# A nanobody against an Hsp20/alpha crystallin family protein

A loop leucine, flanked by a proline and a histidine, sat at the centre of the site on this Hsp20/alpha crystallin family protein from Candidatus Poseidoniales. The binder was a 119-residue nanobody, numbered sequentially here, not by an antibody scheme. Every structure and binding outcome below was computed, not measured.

Target sequence: MPLRISLTNWEQLHEEFLSFFEGLGETNATSTALTFNSVPPHVITGFSITSNGEVNAAMPLHQISIQFSSFEFDHQKNMVHCVAEGQSYSYTVPGEILNRRGGDS

Starting nanobody: QLQLVESGGGLVQPGGSLRLSCEASGFTVSISPSGWYRQAPGKQRELVAFILIGGFTGYADSVKGRFTISRDNAKNTVYLQMNSLRPEDTAIYYCAAEVEEGGIYDLYWGKGTPVTVSS

In the starting model, the nanobody's Y37, F50, A96, E98, L107 and W109 surrounded target L61, while its P33, F50, L52 and E98 met target H62. Each trial was compared with the baseline, the best design up to that point.

## CDR3 and CDR2 around the target loop

Trial 1 combined E98A and Y105E in CDR3, and predicted binding was far weaker than the baseline's. Binder E98 had hydrogen-bonded to target H62 and the backbone of L61, while binder Y105 had lain against target M59, P60, T92 and P94. The variant could not be placed reliably, and this trial alone could not separate the changes.

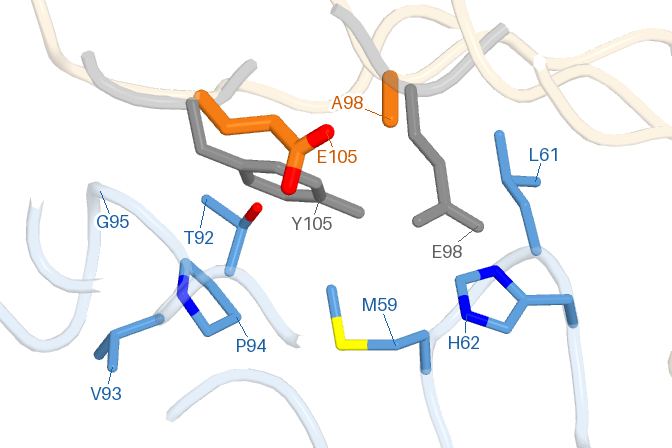
Y105E and E98A near target M59, L61, H62 and T92 to G95, with old side chains gray, new ones orange and target residues blue. In every panel, a dashed line is a polar contact in that particular model; the text follows the consensus of the predictions, so the two can differ.

Trial 2 modelled L107I in CDR3, which appeared to impair binding. The leucine had rested on target P60 and L61, and with isoleucine the docking became uncertain. Both are hydrophobic, but isoleucine branches closer to the backbone, so shape may have mattered.

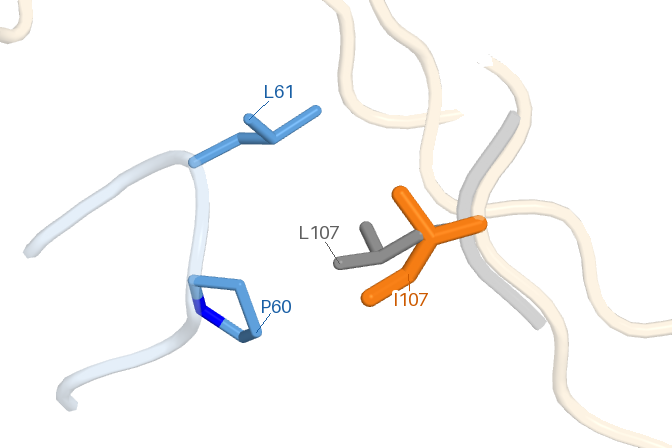
L107I beside target P60 and L61, with the variant laid onto the baseline pose.

In trial 3, F56E in CDR2 and E100H in CDR3 were expected to impair binding. Binder F56 had touched target I66, and binder E100 target T92, but the variant had no dependable pose. A charged group is a poor partner for isoleucine, although either change could have been responsible.

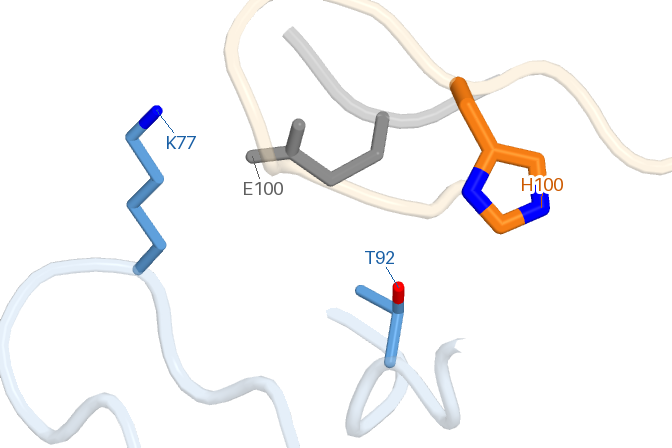
E100H with target K77 and T92.

The complex bearing G58L in CDR2 and E98N, trial 4, was predicted to be far looser than the baseline's. Binder G58 had made no steady contact, and the variant's placement was unresolved. Asparagine is shorter than glutamate and uncharged, so it may have failed to replace E98's hydrogen bonds. The added leucine could also have contributed.

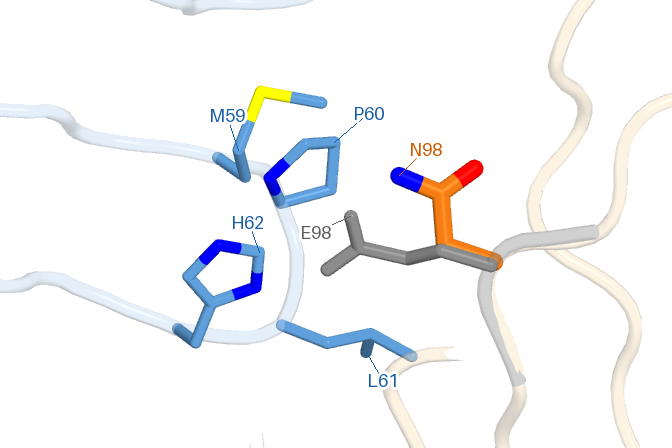
E98N beside target M59 to H62, with the variant laid onto the baseline pose.

For Y105V, trial 5, predicted binding weakened. No trustworthy pose emerged, but valine presumably could not cover the surface that the tyrosine had spanned between target P60 and P94. Aromatic rings often stack well on prolines.

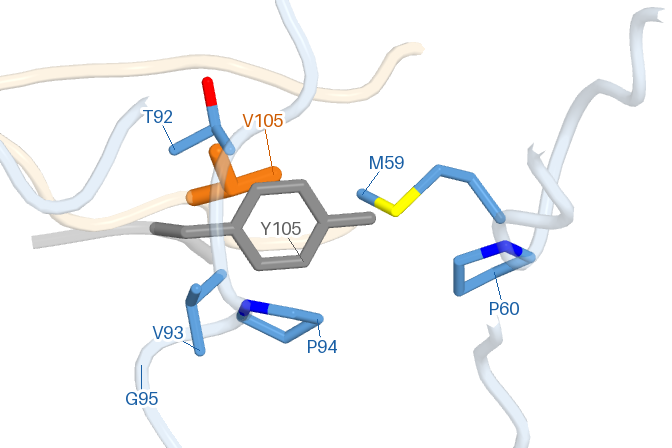
Y105V with target M59, P60 and T92 to G95.

Trial 6 modelled E98A alone, and it appeared to impair binding severely. Alanine cannot make the side-chain hydrogen bonds to target H62 and the L61 backbone, which may explain why the nanobody found no clear position. This change therefore sufficed for a large loss without Y105E. The starting design remained the baseline.

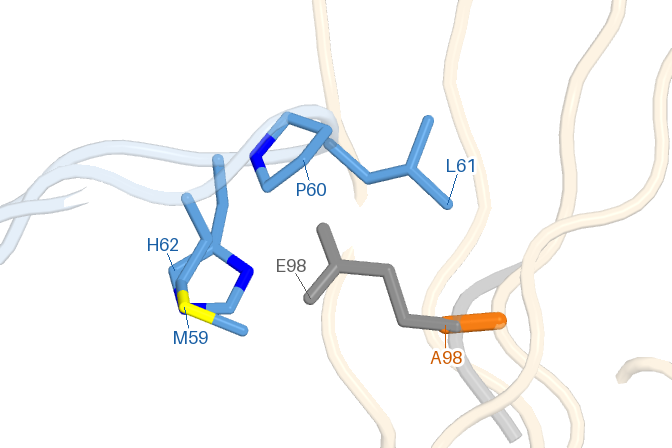
E98A with target M59, P60, L61 and H62.

## The CDRs beside target H62 and M79

In trial 7, S34T in CDR1 and L52T in CDR2 were predicted to improve binding greatly, and both were carried forward. Binder S34 had lacked a steady contact, whereas T34 grazed target L61. Binder L52 had touched target H62 and Y89, whereas T52 kept only H62.

Elsewhere, binder F56 reached target Y89, binder E98 met target P60, and binder E100 hydrogen-bonded to the backbone of target G95. The nanobody's A96 and W109 left target L61. A smaller residue at 52 may have let the interface resettle, but neither change was tested alone.

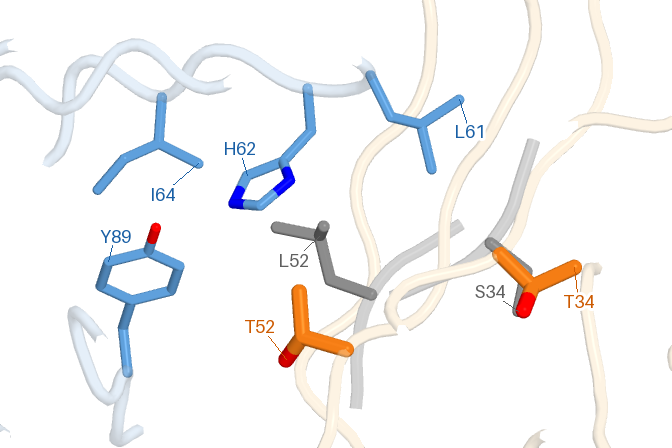
L52T and S34T with target L61, H62, I64 and Y89.

With T52L and E98D, trial 8, the modelled complex was much looser than the new baseline's. Binder T52 had rested on target H62, and binder E98 had hydrogen-bonded to target L61 and H62. The variant gave no reliable contacts. Aspartate keeps the charge but has less reach, a plausible cost that could not be separated from the return of leucine.

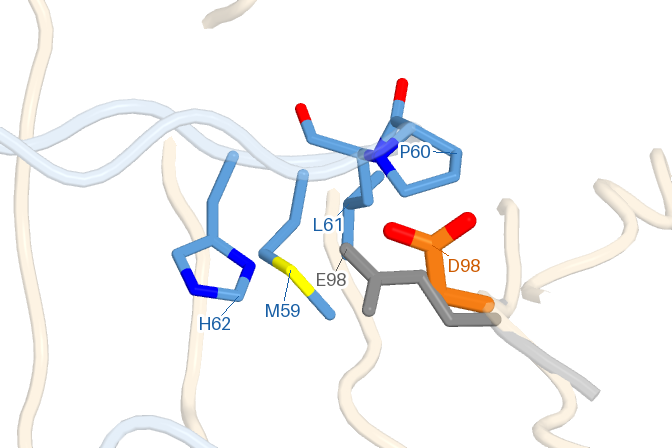
E98D beside target M59 to H62, with the variant laid onto the baseline pose.

For I53L in CDR2, trial 9, predicted binding improved, and the change joined the baseline. The isoleucine had only brushed target M79 and T92, while the leucine settled against M79. Moving the branch outward probably gave a better hydrophobic fit to the flexible methionine.

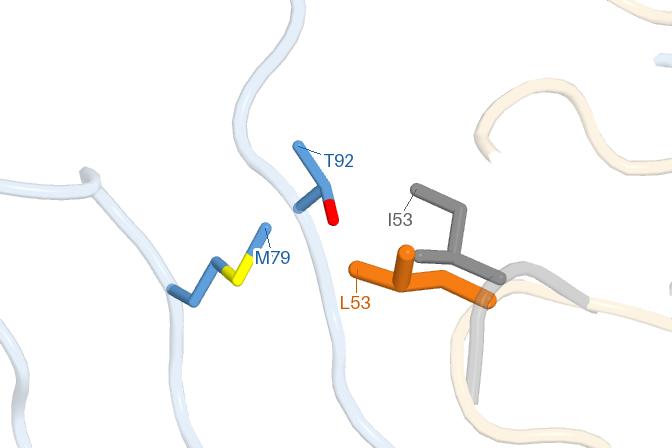
I53L with target M79 and T92.

Trial 10 modelled F50W in CDR2, which appeared to weaken binding sharply. The phenylalanine had fitted against target L61, H62 and I64, and the tryptophan variant could not be docked with confidence. Its larger ring may have overcrowded the centre of the site.

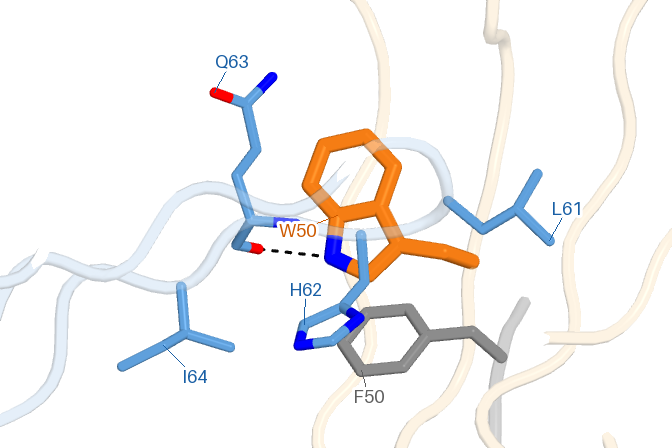
F50W with target L61, H62, Q63 and I64.

## The target's prolines and isoleucines

In trial 11, T52N and L107W were expected to impair binding greatly. Binder T52 had contacted target H62, and binder L107 target P60 and L61, but no convincing arrangement followed. Tryptophan's bulk, the loss of threonine's methyl group, or both could have spoiled the fit.

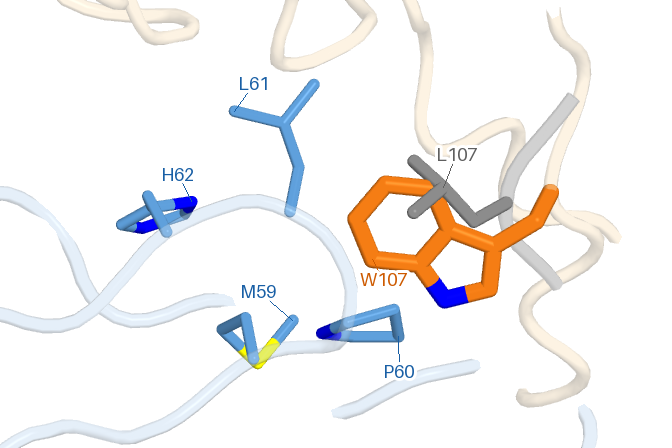
L107W beside target M59 to H62, with the variant laid onto the baseline pose.

The complex bearing Y105G and L107G, trial 12, was predicted to be looser than the baseline's. Binder Y105 had covered target V43, M59, P60 and P94, whereas G105 only skimmed V43 and P60. Binder G107 lost target P60 and scarcely reached L61. Among other shifts, binder F50 left target L61 and binder W109 regained it. A pose survived, but such adjustments apparently could not replace the missing side chains.

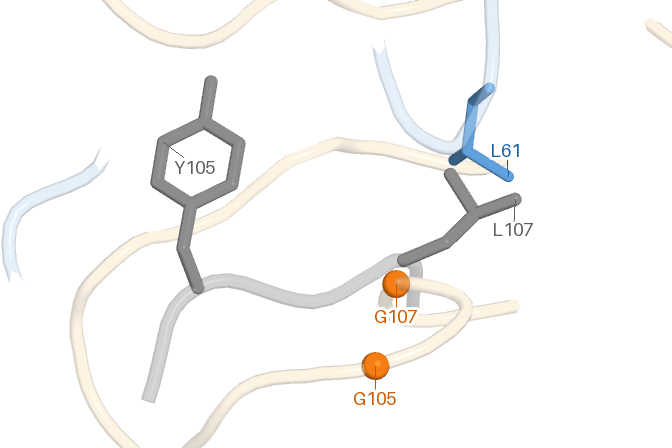
Y105G and L107G near target L61, with the old binder laid onto the new pose.

For F56R with A97H in CDR3, trial 13, predicted binding weakened. Binder F56 had lain on target I64, I66 and Y89, and binder A97 had grazed target L61. The nanobody adopted a different pose, in which neither new residue held a steady contact. Arginine may have suited that hydrophobic patch poorly, though its effect was not isolated.

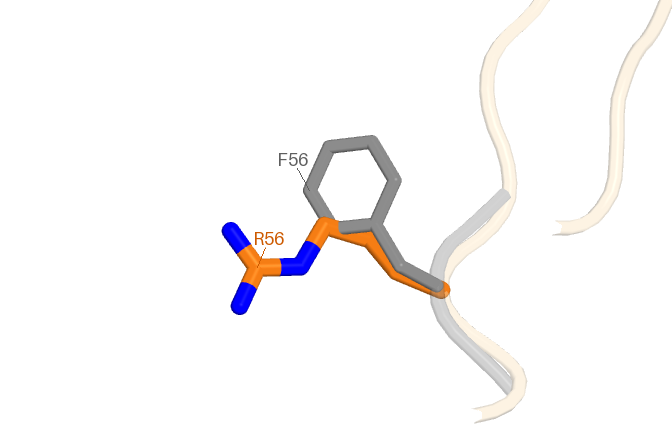
F56R, with the old binder laid onto the new pose and no target residue close enough to draw.

## CDR1 and CDR2 facing target L61 and H62

Trial 14 modelled T52I, and it appeared to impair binding. The isoleucine kept threonine's contact with target H62 and added Y89, but binder F50 lost target I64. Since L52 had also touched Y89, larger residues here may have kept their neighbours from seating well. An added contact need not improve a design.

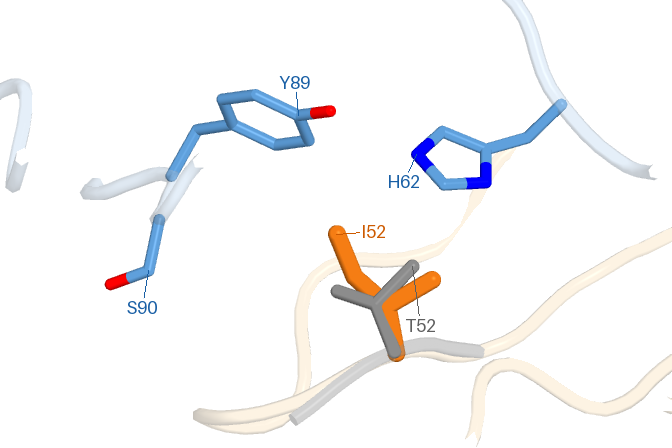
T52I with target H62, Y89 and S90.

In trial 15, T34L and T52M were expected to weaken binding greatly. The threonines had sat lightly against target L61 and against H62, respectively, and their replacements left the pose uncertain. Both changes added bulk, so crowding at either position was plausible.

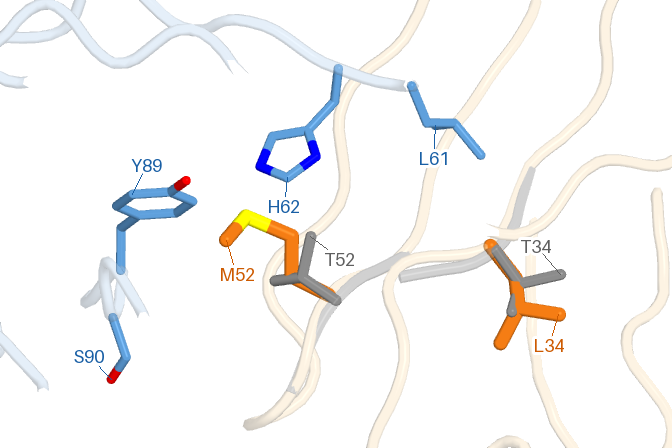
T52M and T34L near target L61, H62, Y89 and S90, with the variant laid onto the baseline pose.

With G35K in CDR1, trial 16, the modelled complex was far looser than the baseline's. The glycine had just reached target L61, and the lysine variant had no credible placement. There was probably little room for a long, charged side chain beside that leucine.

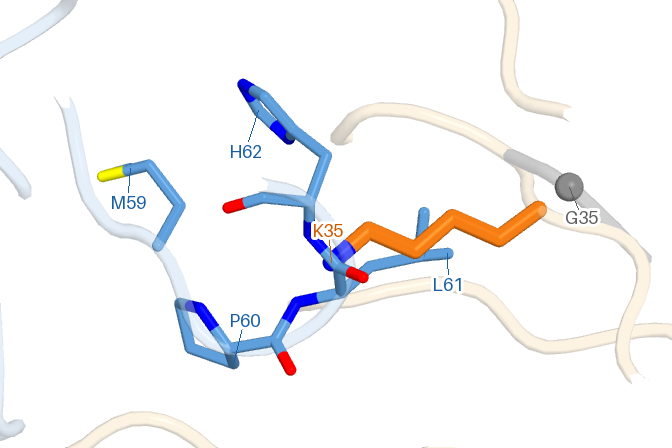
G35K beside target M59 to H62, with the variant laid onto the baseline pose.

## What this target wants from a binder

The best design came from trial 9 and carried S34T, L52T and I53L. Its predicted binding was far better than the start's, and its interface was modelled with moderate confidence.

Final nanobody: QLQLVESGGGLVQPGGSLRLSCEASGFTVSISPTGWYRQAPGKQRELVAFITLGGFTGYADSVKGRFTISRDNAKNTVYLQMNSLRPEDTAIYYCAAEVEEGGIYDLYWGKGTPVTVSS

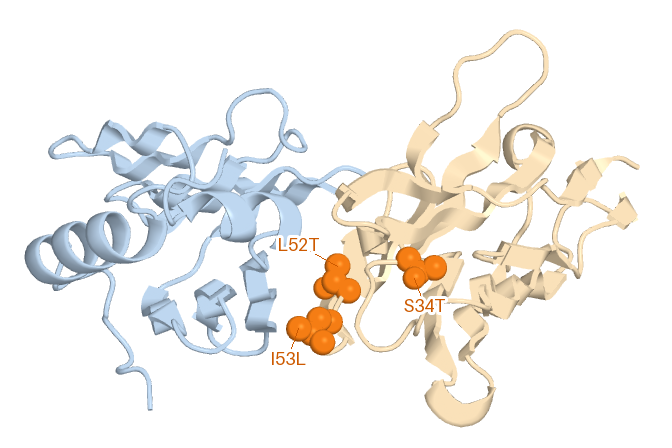
The whole final complex, with the target pale blue, the binder pale orange and side chains that differ from the start as orange spheres.

The predictions favored a close fit around target P60, L61 and H62. On the binder, that meant glutamate at 98 for hydrogen bonds, phenylalanine at 50 and leucine at 107 for packing, and tyrosine at 105 across target P60 and P94. They also favored threonines at 34 and 52 as a pair, and leucine at 53 against target M79. Phenylalanine at 56 seemed to suit target I64, I66 and Y89, though that evidence came only from combined changes.

The predictions argued against shortening binder residue 98, trimming 105, or enlarging 35, 50 or 52, and more tentatively against charge at 56. Shape seemed to count even between isomers, since leucine was preferred to isoleucine at both 53 and 107.